Researcher: The starting design is a minibinder against the mammalian large ribosomal subunit protein uL23.

Target: MFRRQKEKTGLEALYLGNSKWKSAPRRNKLDHYAIIKFPLTTESAMKKIEDNNTLVFIVDVQANKHQITQAVKKLYDMDVAKVNTLIRPDEEKQAYVQLAPDYDALDVANKIGII

Starting binder: SYYMRQALIERAELLKRHRKRILKKIKKLRQAPNGDKKKLRRLIRISNNTAYRIKILIKIIENM

In silico complex, binder last:
Amino acid sequence: MFRRQKEKTGLEALYLGNSKWKSAPRRNKLDHYAIIKFPLTTESAMKKIEDNNTLVFIVDVQANKHQITQAVKKLYDMDVAKVNTLIRPDEEKQAYVQLAPDYDALDVANKIGII
Amino acid sequence: SYYMRQALIERAELLKRHRKRILKKIKKLRQAPNGDKKKLRRLIRISNNTAYRIKILIKIIENM
């Protein structure tokens, strides 16, 4: 199966980290790398990292919480305690991924260049 | 371009506010009688890395 990546917006390029990936091709199961589009680095997302042990991602709108959990586990090698999702007004899905207590979202975000 | 420069300025200010919150956590942890030394070292490392990222952003902005 051929995997394809597309640029979303120029604003993601303004982050000091250049980890980018795009939506996956549609099929019966989603590629784990394609489910997670990019992390949010807004101030509200940073506060979630700092205070709630939670990373915030934009994800494939068709991904359910289980798929998001497995994608995060595979991509970042960490355990997830809880996932909450919402649909933004622009119809993107936003996922709040709370890490298990033995993982520190602040340290993870720093190591992967979100912060 | 003007818009790119302004976006980088806003990013630098956001990181400065983030670092200020981390420094406050460091201060609180140092004042605790049985503070977690491992967490303290981690927060100091994160603060220093954030400071470095702010410095890089400022240099980029100055050269635009």

How does it sit?

Modeller: Both structures and outcomes here come from computation, not measurement. The binder's first helix lies along target Glu43, Met46 and Glu50, while its second meets target Asp104, Leu106, Asp107 and Asn110. Both reach target Ile115, at the chain's end. This design is our reference until a candidate beats it.

Researcher: The first candidate is Ala7→Glu/Gln31→Asn/Arg53→Lys. Of these, only Arg53 has a steady contact, resting on target Ile115 and hydrogen-bonding to its backbone. Weaker or stronger?

Modeller: Stronger, as predicted, so this becomes the reference. Lys53 keeps both interactions, while Glu7 and Asn31 stay clear of the target. The contacts don't explain the gain, and no single swap can take the credit.

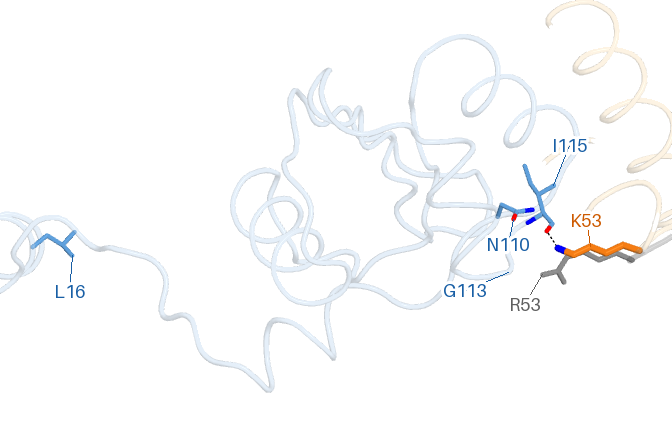
Arg53→Lys near target Asn110, Gly113 and Ile115, with the old side chain gray, the new one orange and target residues blue. Throughout, dashed lines are the polar contacts of just the one model drawn; the discussion ignores those that don't recur across predictions.

Researcher: Leu14, on the first helix, nestles against target Thr42, Glu43 and Met46. Does Leu14→Tyr leave binding unchanged?

Modeller: No, predicted binding falls sharply. No reliable placement emerges for the binder. Tyrosine's rigid ring is probably too bulky for this spot.

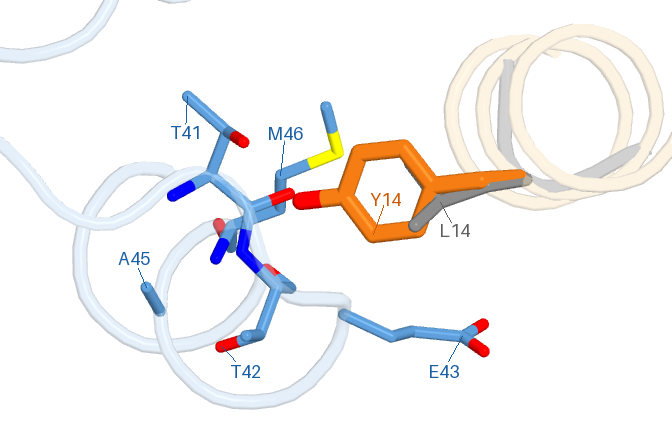
Leu14→Tyr laid onto the earlier pose, beside target Thr42, Glu43 and Met46.

Researcher: Arg21 lies against target Lys47 and forms salt bridges with target Glu43 and Glu50. Arg45 pairs with target Asp107. Could Arg21→Ile/Arg45→Asn boost binding?

Modeller: No, it is expected to reduce binding greatly, and the binding geometry becomes uncertain. Each helix loses a positive charge facing acidic residues, a plausible cause, though the two effects can't be separated.

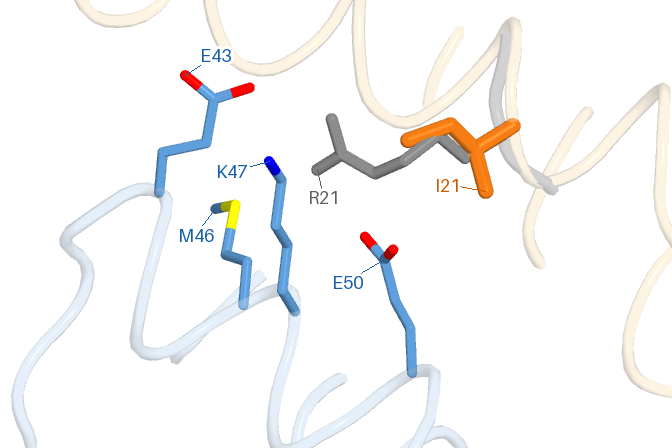
Arg21→Ile laid onto the earlier pose, beside target Glu43, Lys47 and Glu50.

Researcher: Arg17 forms a salt bridge with target Glu43. His18 touches target Met46, Glu50 and Ile115, hydrogen-bonding to the glutamate. Is Arg17→His/His18→Leu weaker or stronger?

Modeller: Weaker, by prediction. His17 only grazes target Glu43. Leu18 meets target Glu50 and Ile115 but loses the hydrogen bond and the methionine contact. Histidine is shorter than arginine and mostly uncharged, so the missing salt bridge may contribute.

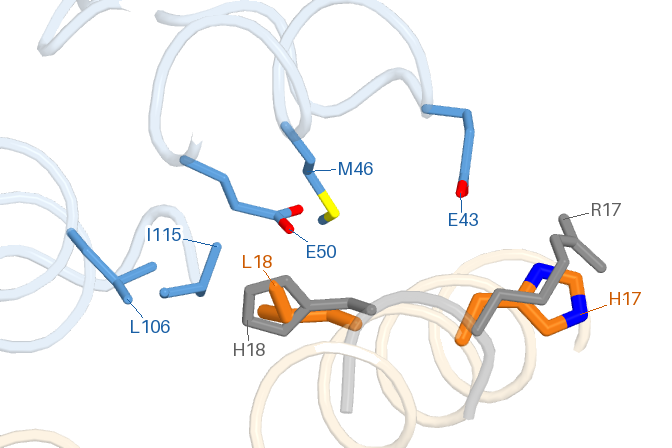
Arg17→His/His18→Leu with target Glu43, Met46, Glu50 and Ile115.

Researcher: Does His18→Val, at that same spot between target Met46, Glu50 and Ile115, leave binding unchanged?

Modeller: No, computed binding goes up, making this the reference. Val18 gives up target Glu50 but keeps Met46 and Ile115. Binder Leu15 now reaches target Ile115, and binder Ile46 reaches target Asp107. A compact nonpolar group seems to suit the two greasy neighbours. Leu18 brought those extra contacts too, but missed the methionine and came with another swap.

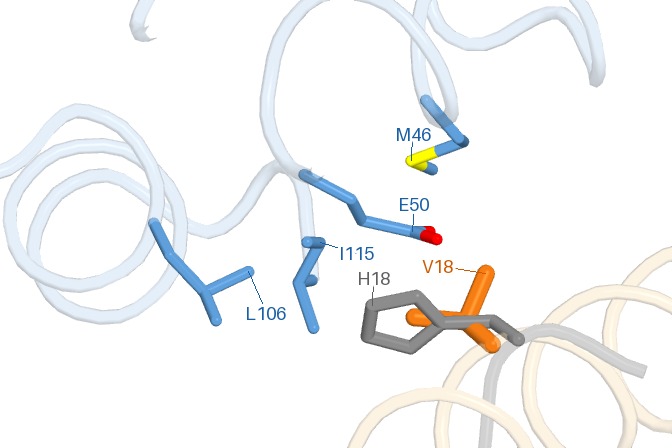
His18→Val among target Met46, Glu50, Leu106 and Ile115.

Researcher: Leu14 now touches target Glu43 and Met46. On the second helix, Ile46 covers target Leu106, Asp107 and Asn110, and Asn49 hydrogen-bonds to that asparagine. Could Leu14→Arg/Ile46→Met/Asn49→Val improve binding?

Modeller: No, the prediction is for weaker binding. The binder shifts, with Arg14 meeting target Thr41 and Met46 and bonding to the Ile114 backbone. Binder Met46 lies against target Glu50 and Leu106, while Val49 has no lasting partner. The new contacts apparently don't repay the loosened hold around target Asn110.

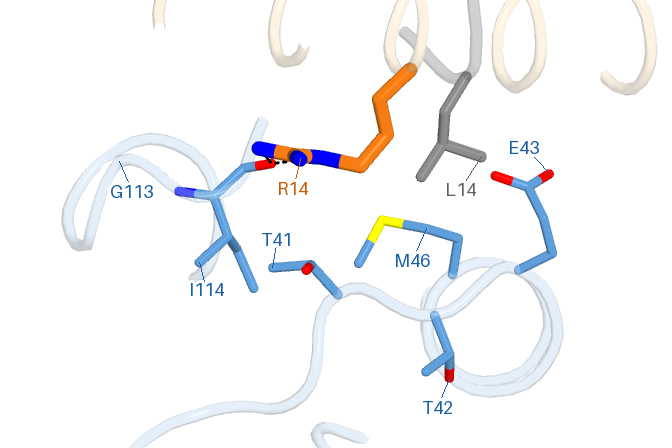
Leu14→Arg near target Thr41, Met46 and Ile114.

Researcher: Met4 has no steady contact, Leu14 sits on target Glu43 and Met46, and Arg21 bridges target Glu43 and Glu50. Weaker or stronger with Met4→Tyr/Leu14→Asn/Arg21→Asn?

Modeller: Weaker, in the model. Tyr4 stays free, and Asn14 keeps leucine's contacts while adding a hydrogen bond to the target's Thr41 backbone. Asn21 manages only a hydrogen bond to target Glu50, and binder Arg17 switches from target Glu43 to Glu50. Losing the salt bridges to Glu43 is a likely cost.

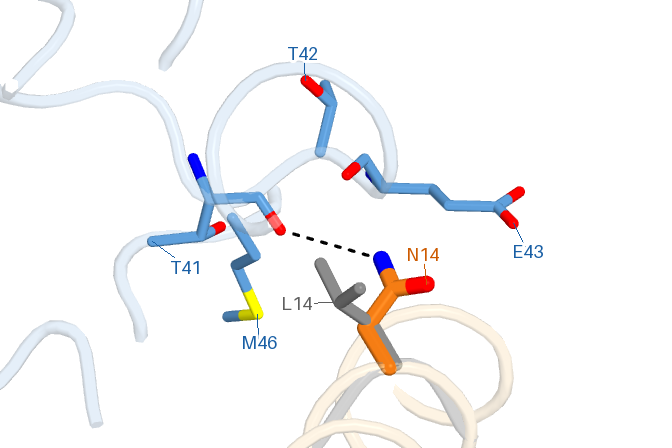
Leu14→Asn near target Thr41, Glu43 and Met46, with the old binder laid onto the new pose.

Researcher: Leu43, on the binder's second helix, just brushes target Leu106. Does Leu43→Gln leave binding unchanged?

Modeller: No, predicted binding goes down. Gln43 skims target Asp104 and Leu106, so the contacts say little. Perhaps leucine supports the binder's own fold.

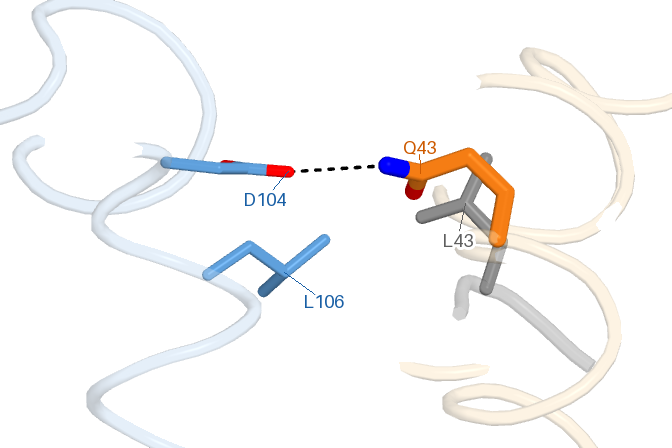
Leu43→Gln beside target Asp104 and Leu106.

Researcher: Arg11 hydrogen-bonds to the target's Ile114 backbone. Arg42 and Arg45 form salt bridges with target Asp104 and Asp107, respectively. Could Arg11→Ile/Arg42→His/Arg45→Asn strengthen binding?

Modeller: No, a large drop is predicted. Ile11 and Asn45 lose steady contact, His42 hydrogen-bonds to target Asp107, and binder Ile22 leaves target Leu106. One hydrogen bond probably cannot replace the arginines' reach and charge, though their individual shares are unknown.

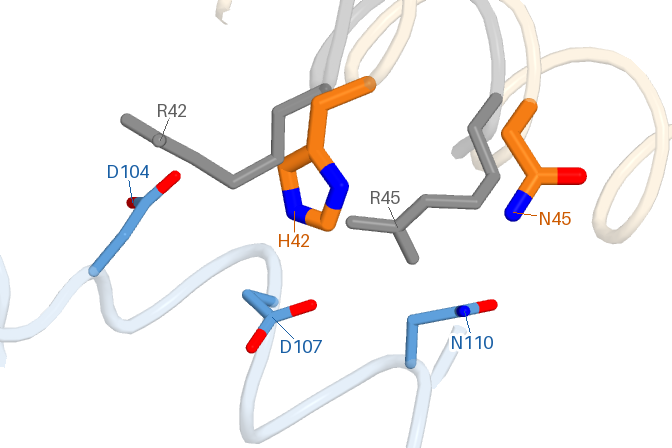
Arg42→His/Arg45→Asn facing target Asp104, Asp107 and Asn110.

Researcher: Leu14 rests on target Glu43 and Met46, and Ile46 on target Leu106, Asp107 and Asn110. Is Leu14→Ala/Ile46→Leu weaker or stronger?

Modeller: Far weaker by computation, with no trustworthy bound arrangement. Alanine may leave a gap, and leucine branches at a different carbon from isoleucine. Either could spoil the fit.

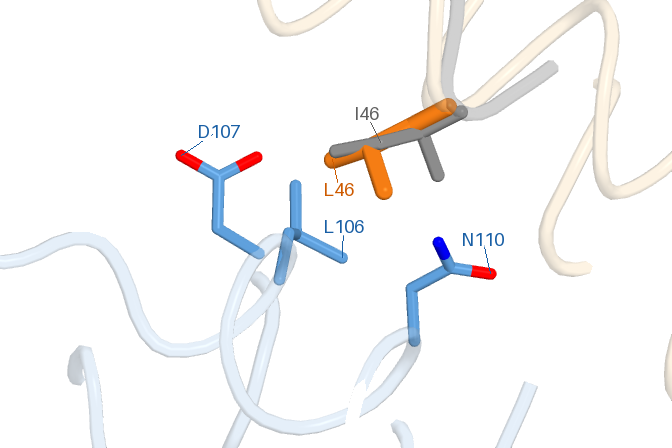
Ile46→Leu with target Leu106, Asp107 and Asn110.

Researcher: Thr50, on the second helix, leans on target Ile115. Does Thr50→His leave binding unchanged?

Modeller: No, modelled binding drops steeply. His50 still touches target Ile115, but binder Val18 loses that contact and binder Arg21 no longer lies against target Glu50. The larger ring may crowd the space and unsettle the first helix.

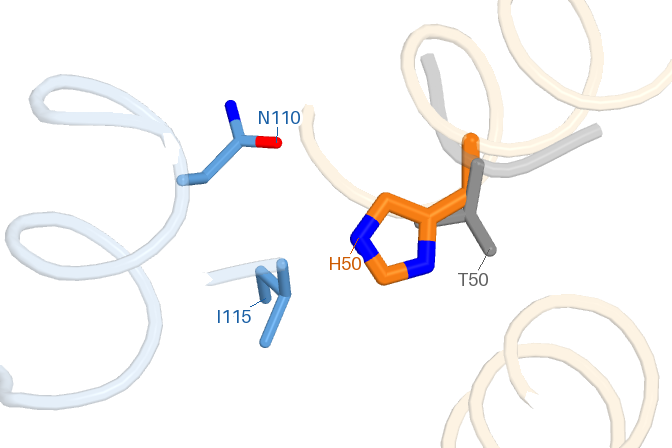
Thr50→His beside target Asn110 and Ile115.

Researcher: Arg21 pairs with target Glu43 and Glu50 but also sits near the like charge of target Lys47. Could Arg21→Tyr boost binding?

Modeller: No, it is expected to weaken binding severely, and no convincing docking remains. This single swap suggests that the salt bridges outweigh the repulsion, consistent with the isoleucine and asparagine candidates. Ring bulk may add to the cost.

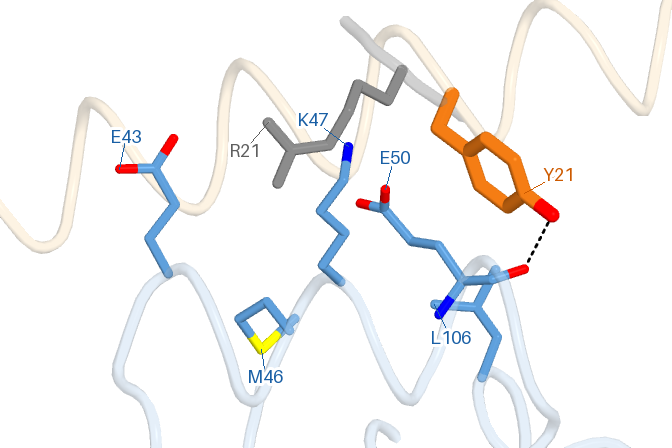
Arg21→Tyr among target Glu43, Met46, Lys47 and Glu50.

Researcher: Leu14 contacts target Glu43 and Met46, and Thr50 contacts target Ile115. Weaker or stronger with Leu14→Gln/Thr50→Val?

Modeller: Stronger, the prediction says, and this is the new reference. Gln14 stays against target Met46 and hydrogen-bonds to the Thr41 backbone. Val50 keeps target Ile115, replacing threonine's hydroxyl with a methyl that should suit a nonpolar partner. Either swap could be responsible, and Asn14 made a similar bond in a candidate that fared worse.

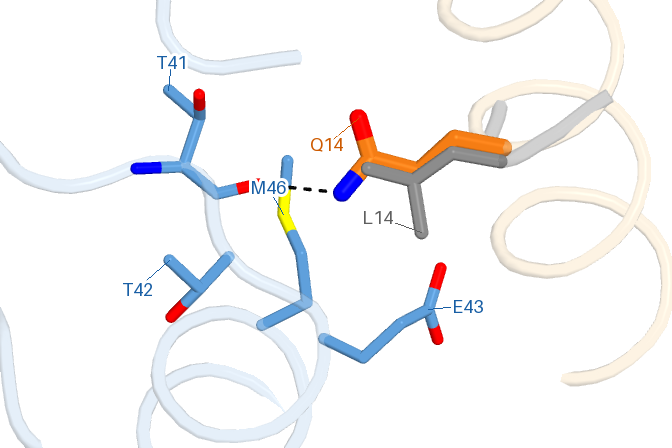
Leu14→Gln near target Thr41, Glu43 and Met46.

Researcher: Given Gln14's hold on target Thr41 and Met46, does Gln14→Glu leave binding unchanged?

Modeller: No, predicted binding falls a long way. Glu14 scarcely reaches target Thr41 and loses Met46. Despite its similar shape, glutamate cannot donate a hydrogen bond to a backbone carbonyl, and target Glu43 probably repels it.

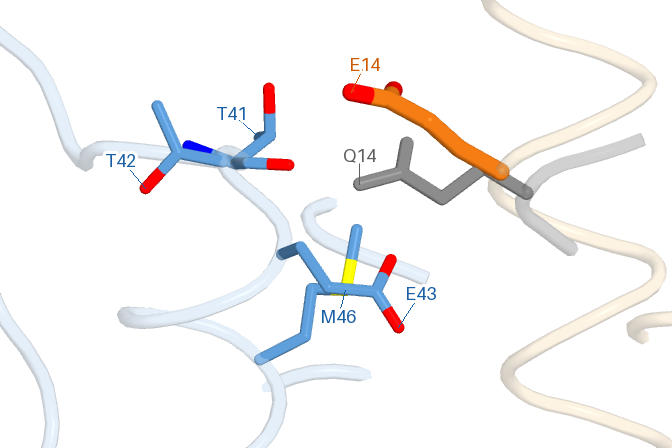
Gln14→Glu near target Thr41, Glu43 and Met46.

Researcher: Arg45 pairs with target Asp107, Ile46 covers target Leu106, Asp107 and Asn110, and Val50 meets target Ile115. Could Arg45→Val/Ile46→Phe/Val50→Thr raise affinity?

Modeller: No, computed affinity is much lower. Val45 only grazes target Asn110, although binder Arg42 picks up the salt bridge to Asp107. Phe46 lies on target Leu106 and Ile115, Thr50 hardly reaches Ile115, and binder Ile22 loses Leu106. Lost charge and a crowding ring are both plausible causes.

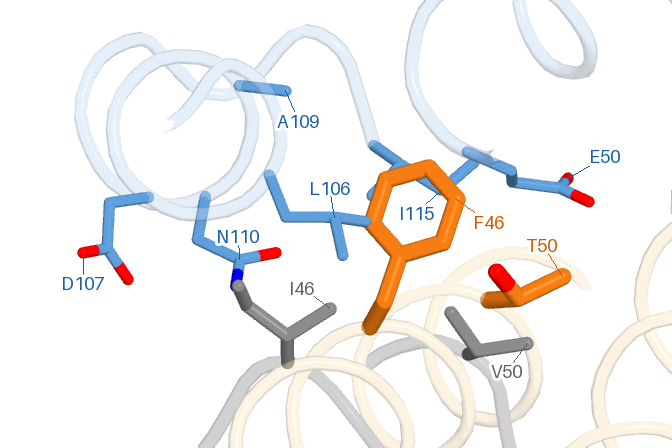
Ile46→Phe/Val50→Thr near target Leu106, Asp107, Asn110 and Ile115.

Researcher: In the reference, Met4 touches target Phe2. Is Met4→Phe weaker or stronger?

Modeller: Neither, since predicted binding is about level, so the reference stays. Phe4 finds no steady partner, and binder Arg11 loses a hydrogen bond to the target's Gly113 backbone. These contacts appear dispensable.

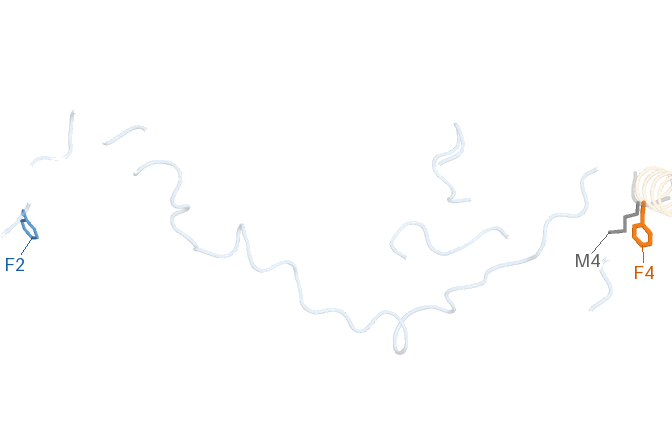
Met4→Phe with target Phe2.

Researcher: Which design is best overall?

Modeller: The one carrying Ala7→Glu/Leu14→Gln/His18→Val/Gln31→Asn/Thr50→Val/Arg53→Lys. It is predicted to bind far better than the start, with a confidently modelled interface.

Final binder: SYYMRQELIERAEQLKRVRKRILKKIKKLRNAPNGDKKKLRRLIRISNNVAYKIKILIKIIENM

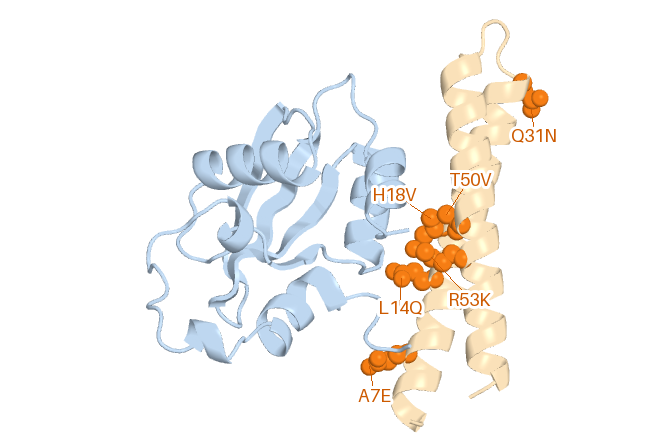
The whole final complex, with the target pale blue, the binder pale orange and the side chains that differ from the start as orange spheres.

Researcher: What does this target want from a binder?

Modeller: The predictions favor long, positive side chains over its acidic patches. Binder Arg21 has the clearest support, bridging target Glu43 and Glu50. Arg17, Arg42 and Arg45 serve target Glu43, Asp104 and Asp107, though they were changed only in combinations.

Between those patches, the predictions favor modest nonpolar groups on the binder: Val18 against target Met46, Ile22 and Ile46 against target Leu106, and Leu15 and Val50 against target Ile115. Leu43 is worth keeping too. Position 14 suits a medium-sized, neutral residue, with glutamine able to bond to the target's Thr41 backbone. Binder Arg11 and Lys53 supply hydrogen bonds to the target's terminal backbone, and Asn49 one to target Asn110.

They disfavor rings at binder positions 14, 21 and 50, a negative charge at 14, and trading the salt-bridging arginines for neutral residues.